# Editing a minibinder against the flagellar brake protein YcgR

The target is YcgR from Halarsenatibacteraceae, a c-di-GMP-binding flagellar brake protein with PilZNR and PilZ domains.

Target sequence: MGLENLNVNQDIDLEVKKGPYKGNYESRVADIKDEVIEILTPYREGNLVPLRQGLEVVIFFAGDTAAFKFISTVENRRSEPVPVLCLEKPEEDDLVKIQRRDHFRLEARKKVWYRAVDEDWEPAEEEFSETHTLDISGGGVKMLVPRDYDVVEGDFLELKLDIEEIEEVSIISEVVNKYNQPSIQDKKPLGIQFIDIDRDTRDLLMGWMFEYQRKLRRRGLL

The site spans a patch of strands, an arginine-rich loop and a helical region near the C-terminus. The binder has 63 residues and three helices.

Starting binder: QSAFEKYASMFFDWADWKIERGELSKDNLEEAYEEFAEEQEFDDEPSDDEVREIIRFASIFFR

All structures and outcomes here are computed predictions, untested by experiment. Each variant is compared with the parent sequence, the best design so far. Edits always refer to binder residues.

## Helices 1 and 3 along the loop and strands

Q: Binder S9 grazes target H103 and F104. What does S9A do?

A: The variant ranks about level with the parent sequence. Alanine brushes the same residues and target D102, so the hydroxyl seems to contribute little here.

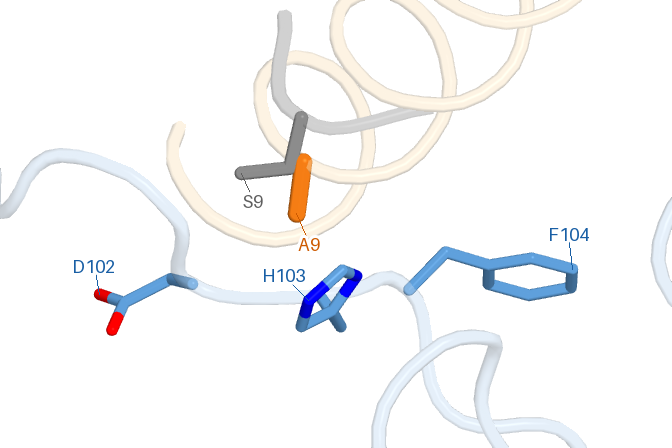
S9A beside target D102, H103 and F104, with the old side chain gray, the new one orange and target residues blue. In every panel, a dashed line is a polar contact in that particular model; the text goes by what most predictions agree on, which may be fewer bonds.

Q: Binder E5 has no steady contact, while binder D13 packs on target F104 and hydrogen-bonds to its backbone. How does E5M/D13Y fare?

A: It ranks lower. Methionine reaches target V96 and I98, and tyrosine bonds to the backbone of target Q99 and D102. Losing the F104 backbone bond may outweigh these gains, though neither edit is isolated.

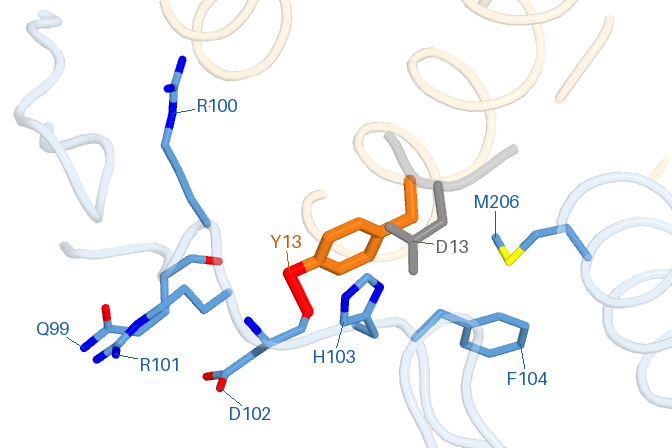
D13Y with target Q99 through F104 and M206.

Q: Binder D49, in helix 3, makes no lasting target contact. Does D49S matter?

A: Predicted binding is essentially unchanged. Serine finds no partner either. Nearby, binder R56 gains a salt bridge to target E15, while binder E53 loses one to target K17.

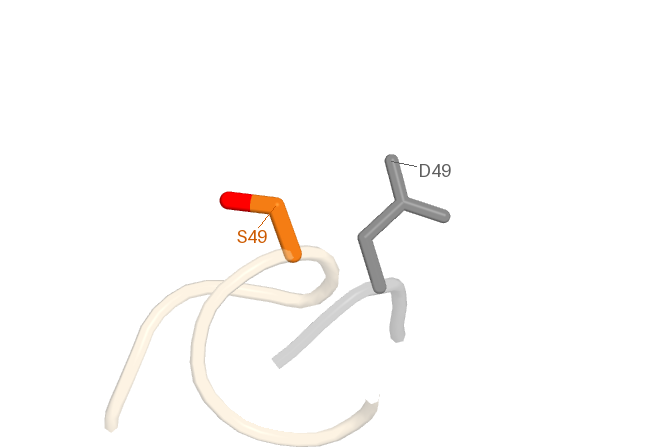
D49S, with no target residue close enough to draw.

## Across the helical and strand surfaces

Q: Binder A8 grazes target I98, and Q40 skims the target's F210 helix. The binder's E20 backbone bonds to target R199, and its E53 pairs with target K17 and K69. What follows from A8R/E20D/Q40M/E53R?

A: The ranking holds, although the pose shifts. Binder M40 packs on target F210, Q213 and R214, and R8 has no steady partner. Binder D20 and R53 form salt bridges to target R199 and E15, respectively. Gains and losses may cancel.

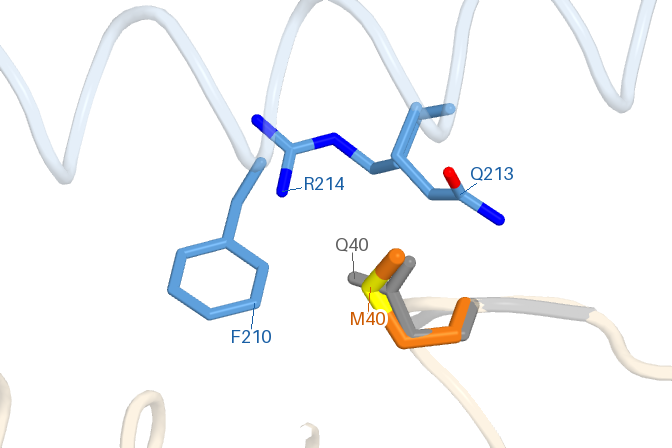
Q40M with target F210, Q213 and R214, the old binder overlaid on the new pose.

Q: Binder E5, E20 and Q40 sit as before, and R56 contacts target D13, N24 and F60. What about E5R/E20I/Q40L/R56F?

A: The modelled interaction stays about as strong. Binder R5 bonds to the target's K97 backbone, L40 meets target F210, and I20 only grazes target R199. Phenylalanine still lies against target D13 and F60, so packing may offset the lost salt bridge.

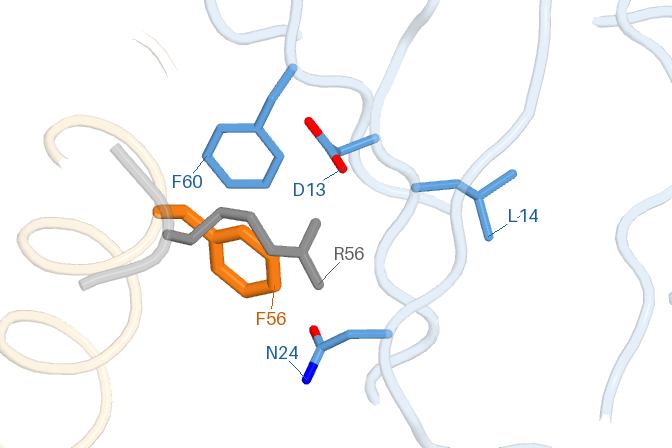
R56F with target D13, L14, N24 and F60.

Q: Binder M10 rests on target F104 and Q213, and binder F62 on target R100. What does M10L/F62I do?

A: It is predicted to impair binding. Leucine packs on target F104 and F210, but isoleucine loses R100. An aromatic ring may suit arginine's flat end better, although either edit could be responsible.

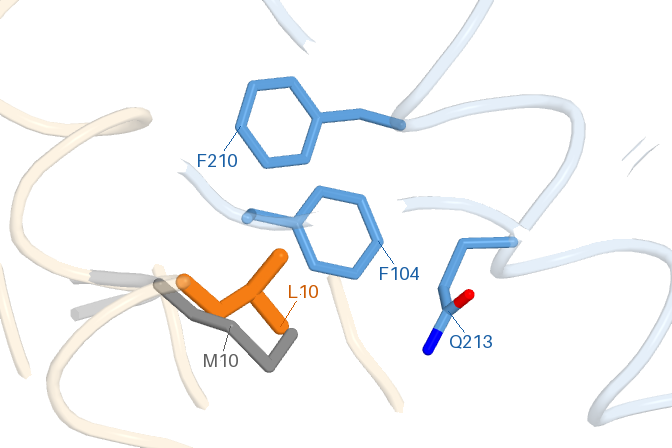
M10L with target F104, F210 and Q213.

Q: Binder Y7 grazes target R217, and F42 packs against it. Binder W17 lies along target D203, M206, G207 and F210, and I60 on target F60 and A62. How does Y7W/W17E/F42W/I60K fare?

A: It ranks far lower, and the model cannot place the binder reliably. Putting charges into two largely nonpolar contacts is a plausible cause, but the edits cannot be separated.

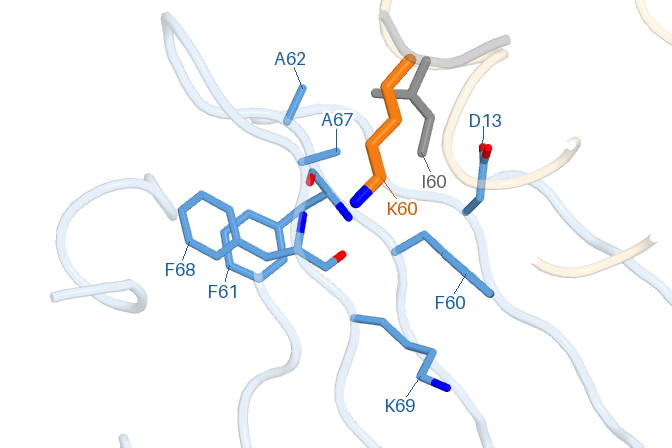
I60K, overlaid on the earlier pose, near target D13, F60, A62 and A67.

Q: Binder F61 covers target A66, A67 and I98 through R100. What happens with F61Q?

A: The ranking hardly moves. Glutamine keeps only the R100 contact, and the contacts do not explain why losing the rest costs so little.

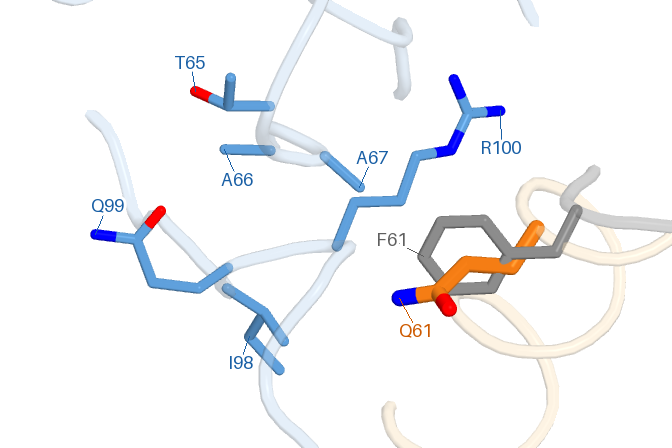
F61Q with target T65 through A67 and I98 through R100.

## The arginine-rich loop and its neighbours

Q: Binder D16 forms a salt bridge with target R100. What does D16E change?

A: It is predicted to improve binding and joins the parent sequence. The bridge persists, and binder F12 and D13 now engage R100 too. The extra methylene probably lets the arginine settle within reach of these neighbours.

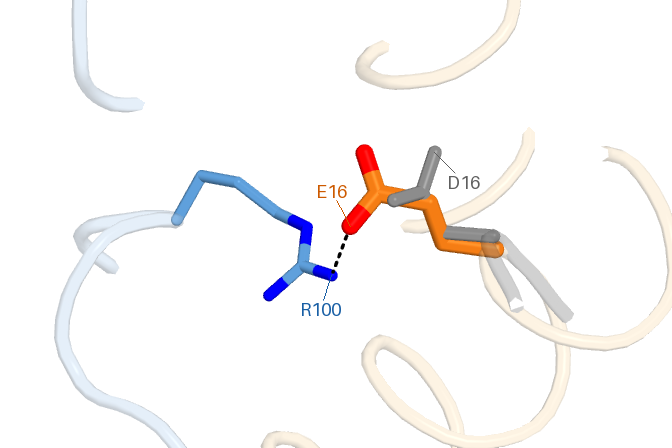
D16E with target R100.

Q: Binder R21 pairs with target D203. How does R21K compare?

A: It ranks about the same, and the parent sequence keeps arginine. Lysine preserves the salt bridge, suggesting that either positive side chain serves, though binder W17 loses some contact with D203.

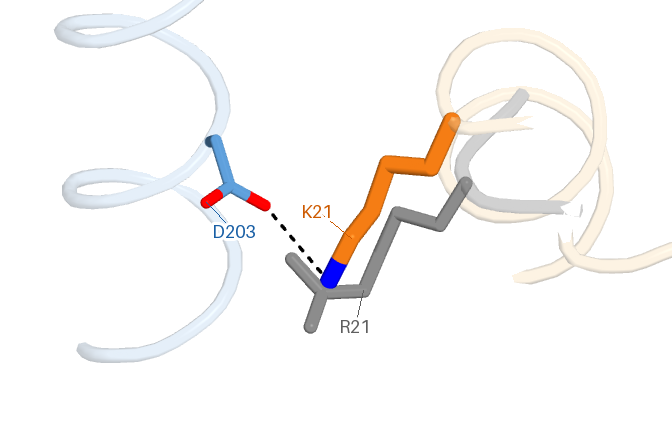
R21K with target D203.

Q: Binder D13 engages target R100, H103, F104 and M206, and W14 packs on target F210. The binder's E20 backbone bonds to target R199, and its D44 pairs with target R217. What does D13N/W14N/E20T/D44Q do?

A: The modelled interaction gets much weaker. Both asparagines touch target F210, but position 13 leaves the loop, and binder T20 and Q44 lack steady partners. Removing acids opposite an arginine-rich surface may hurt, as may shrinking the tryptophan.

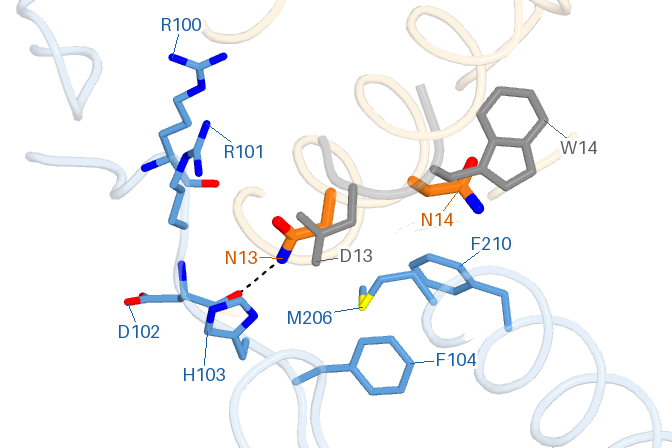
D13N and W14N with target R100 through F104, M206 and F210.

Q: Binder K6 now has no steady contact. Binder F12 packs on target I98 and R100, with a backbone bond to the latter. What about K6Y/F12L?

A: The variant ranks higher, and both edits carry forward. Tyrosine hydrogen-bonds to target Q213, and leucine retains the R100 packing. Binder E5 and A8 settle on target I98, while binder Q1 bonds to the target's H103 backbone. Helix 1 may be better seated, though neither edit can be credited alone.

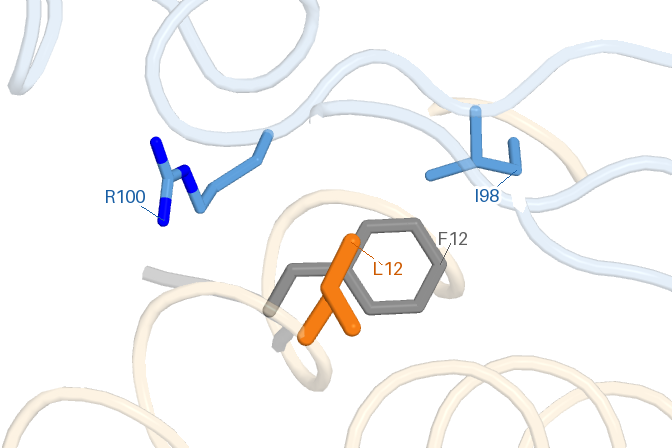
F12L with target I98 and R100.

## Packing on the strands and loop

Q: Binder E53 pairs with target K17 and K69, and F57 packs among target F60, A67, F68, K69, V96 and I98. How does E53P/F57L fare?

A: Predicted binding weakens, and the pose shifts. Proline touches target D13, and leucine keeps only target A67 and I98. Reduced packing, lost salt bridges and a proline within helix 3 could all contribute.

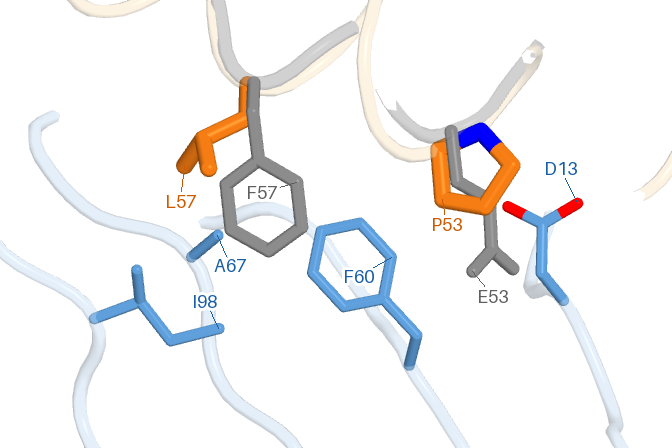
F57L and E53P with target D13, F60, A67 and I98, the old binder overlaid on the new pose.

Q: Binder Q1 bonds to the target's H103 backbone, and Y6 to target Q213. Binder W14 rests on target F210, and E16 bridges target R100 and R101. What follows from Q1K/Y6F/W14F/E16M?

A: It ranks much lower. Binder F14 and M16 still pack on their partners, but K1 has none and F6 only brushes target R101. The lost hydrogen bonds and salt bridges probably matter together.

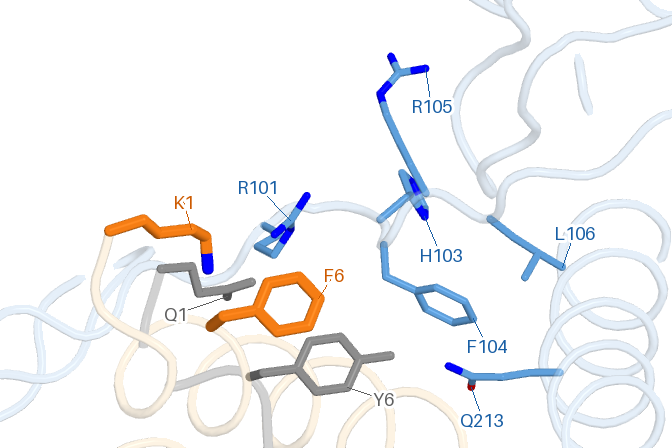
Y6F and Q1K with target R101, H103 through L106 and Q213.

Q: Binder L12 packs on target R100. What does L12G do?

A: It is predicted to impair binding. Glycine makes no steady contact, and binder S9 loses its hold on target H103. Unlike leucine or phenylalanine, glycine offers no side chain to pack, and it may also loosen the helix.

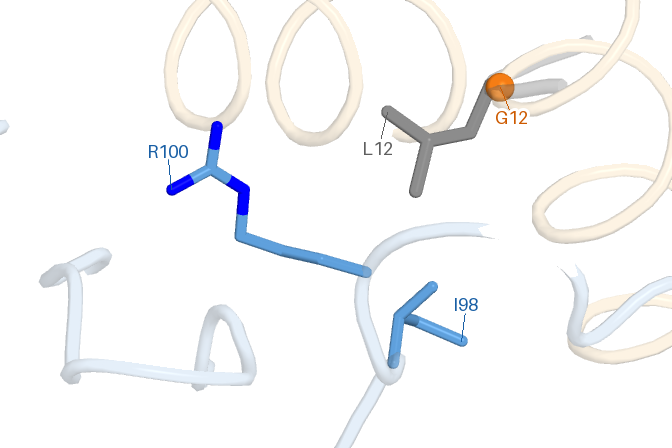
L12G with target I98 and R100.

Q: Binder A8 packs on target I98, and D49 now grazes target K17. What about A8P/D49S?

A: The modelled interaction gets far weaker. Proline still touches I98 and serine bonds to K17, but binder Q1 and S9 lose contacts with the target loop. Since D49S alone was neutral earlier, the likelier cause is proline distorting helix 1.

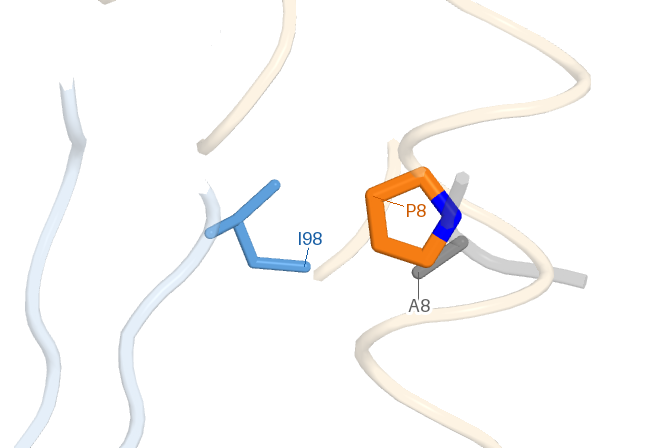
A8P with target I98.

## The loop and the outer edges of the site

Q: Binder S9 now packs on target H103 and F104 and bonds to their backbone. Binder E41 grazes target R217, D48 has no steady partner, and D49 brushes target K17. How does S9A/E41D/D48E/D49S fare?

A: It ranks higher and becomes the parent sequence. Alanine keeps the loop packing, serine bonds to K17, and binder Y6 gains a bond to the target's R105 backbone. Positions 41 and 48 gain no contacts. S9A and D49S were each neutral in the starting design, so the benefit may depend on context, and its source is unresolved.

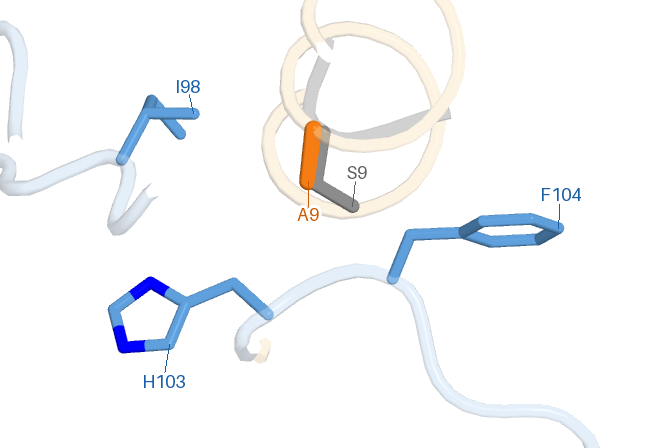
S9A with target I98, H103 and F104.

Q: Binder W17 hydrogen-bonds to target D203 and packs along target D203, M206, G207 and F210. What does W17Y do?

A: The ranking is about unchanged, so tryptophan stays. Tyrosine covers the same residues without the hydrogen bonds, suggesting that aromatic packing matters more here.

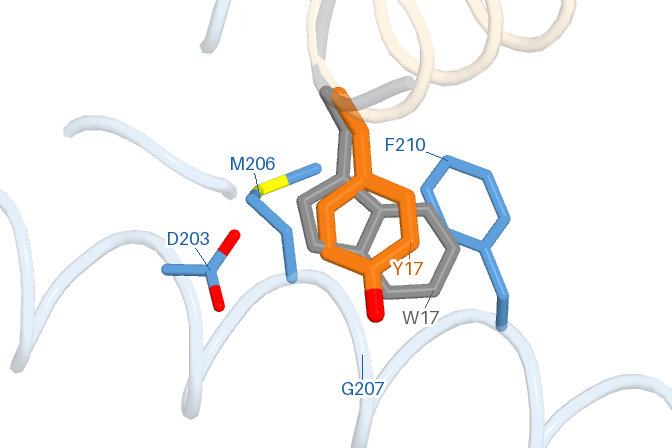
W17Y with target D203, M206, G207 and F210.

## The whole interface

The best design carries K6Y/S9A/F12L/D16E/E41D/D48E/D49S. It ranks far higher than the start, with a confidently predicted interface.

Final binder: QSAFEYYAAMFLDWAEWKIERGELSKDNLEEAYEEFAEEQDFDDEPSESEVREIIRFASIFFR

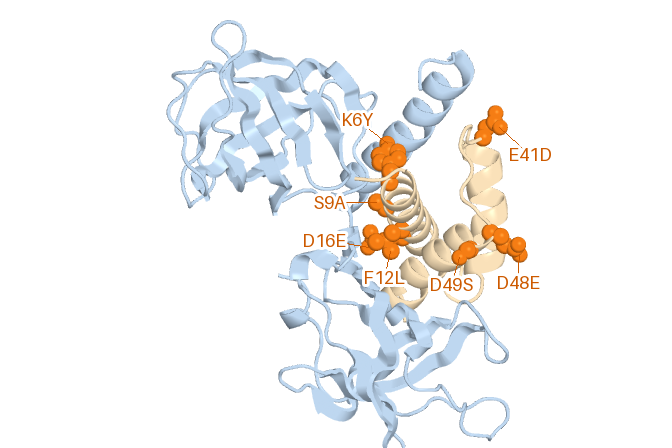
The final complex, with the target pale blue, the binder pale orange and side chains that differ from the start as orange spheres.

The predictions favor a binder whose helix 1 follows the target's R100 to F104 loop. The clearest single-edit evidence supports glutamate at binder position 16, facing target R100 and R101, and a hydrophobic side chain at 12, packing on R100. Results from combined edits also support tyrosine at 6, small residues at 8 and 9, and aspartate at 13.

On the target's helical surface, the predictions favor an aromatic at binder position 17, with W14 and M10 beside it against target F210. Either arginine or lysine at 21 pairs with target D203. On the strands, binder F57 and I60 pack around target F60 and appear worth keeping, though neither was changed alone. Binder position 61 tolerates glutamine.

The features to avoid are glycine at 12 and, less certainly, proline within the helices, charges at 17 and 60, and wholesale removal of the acids facing the target's arginines.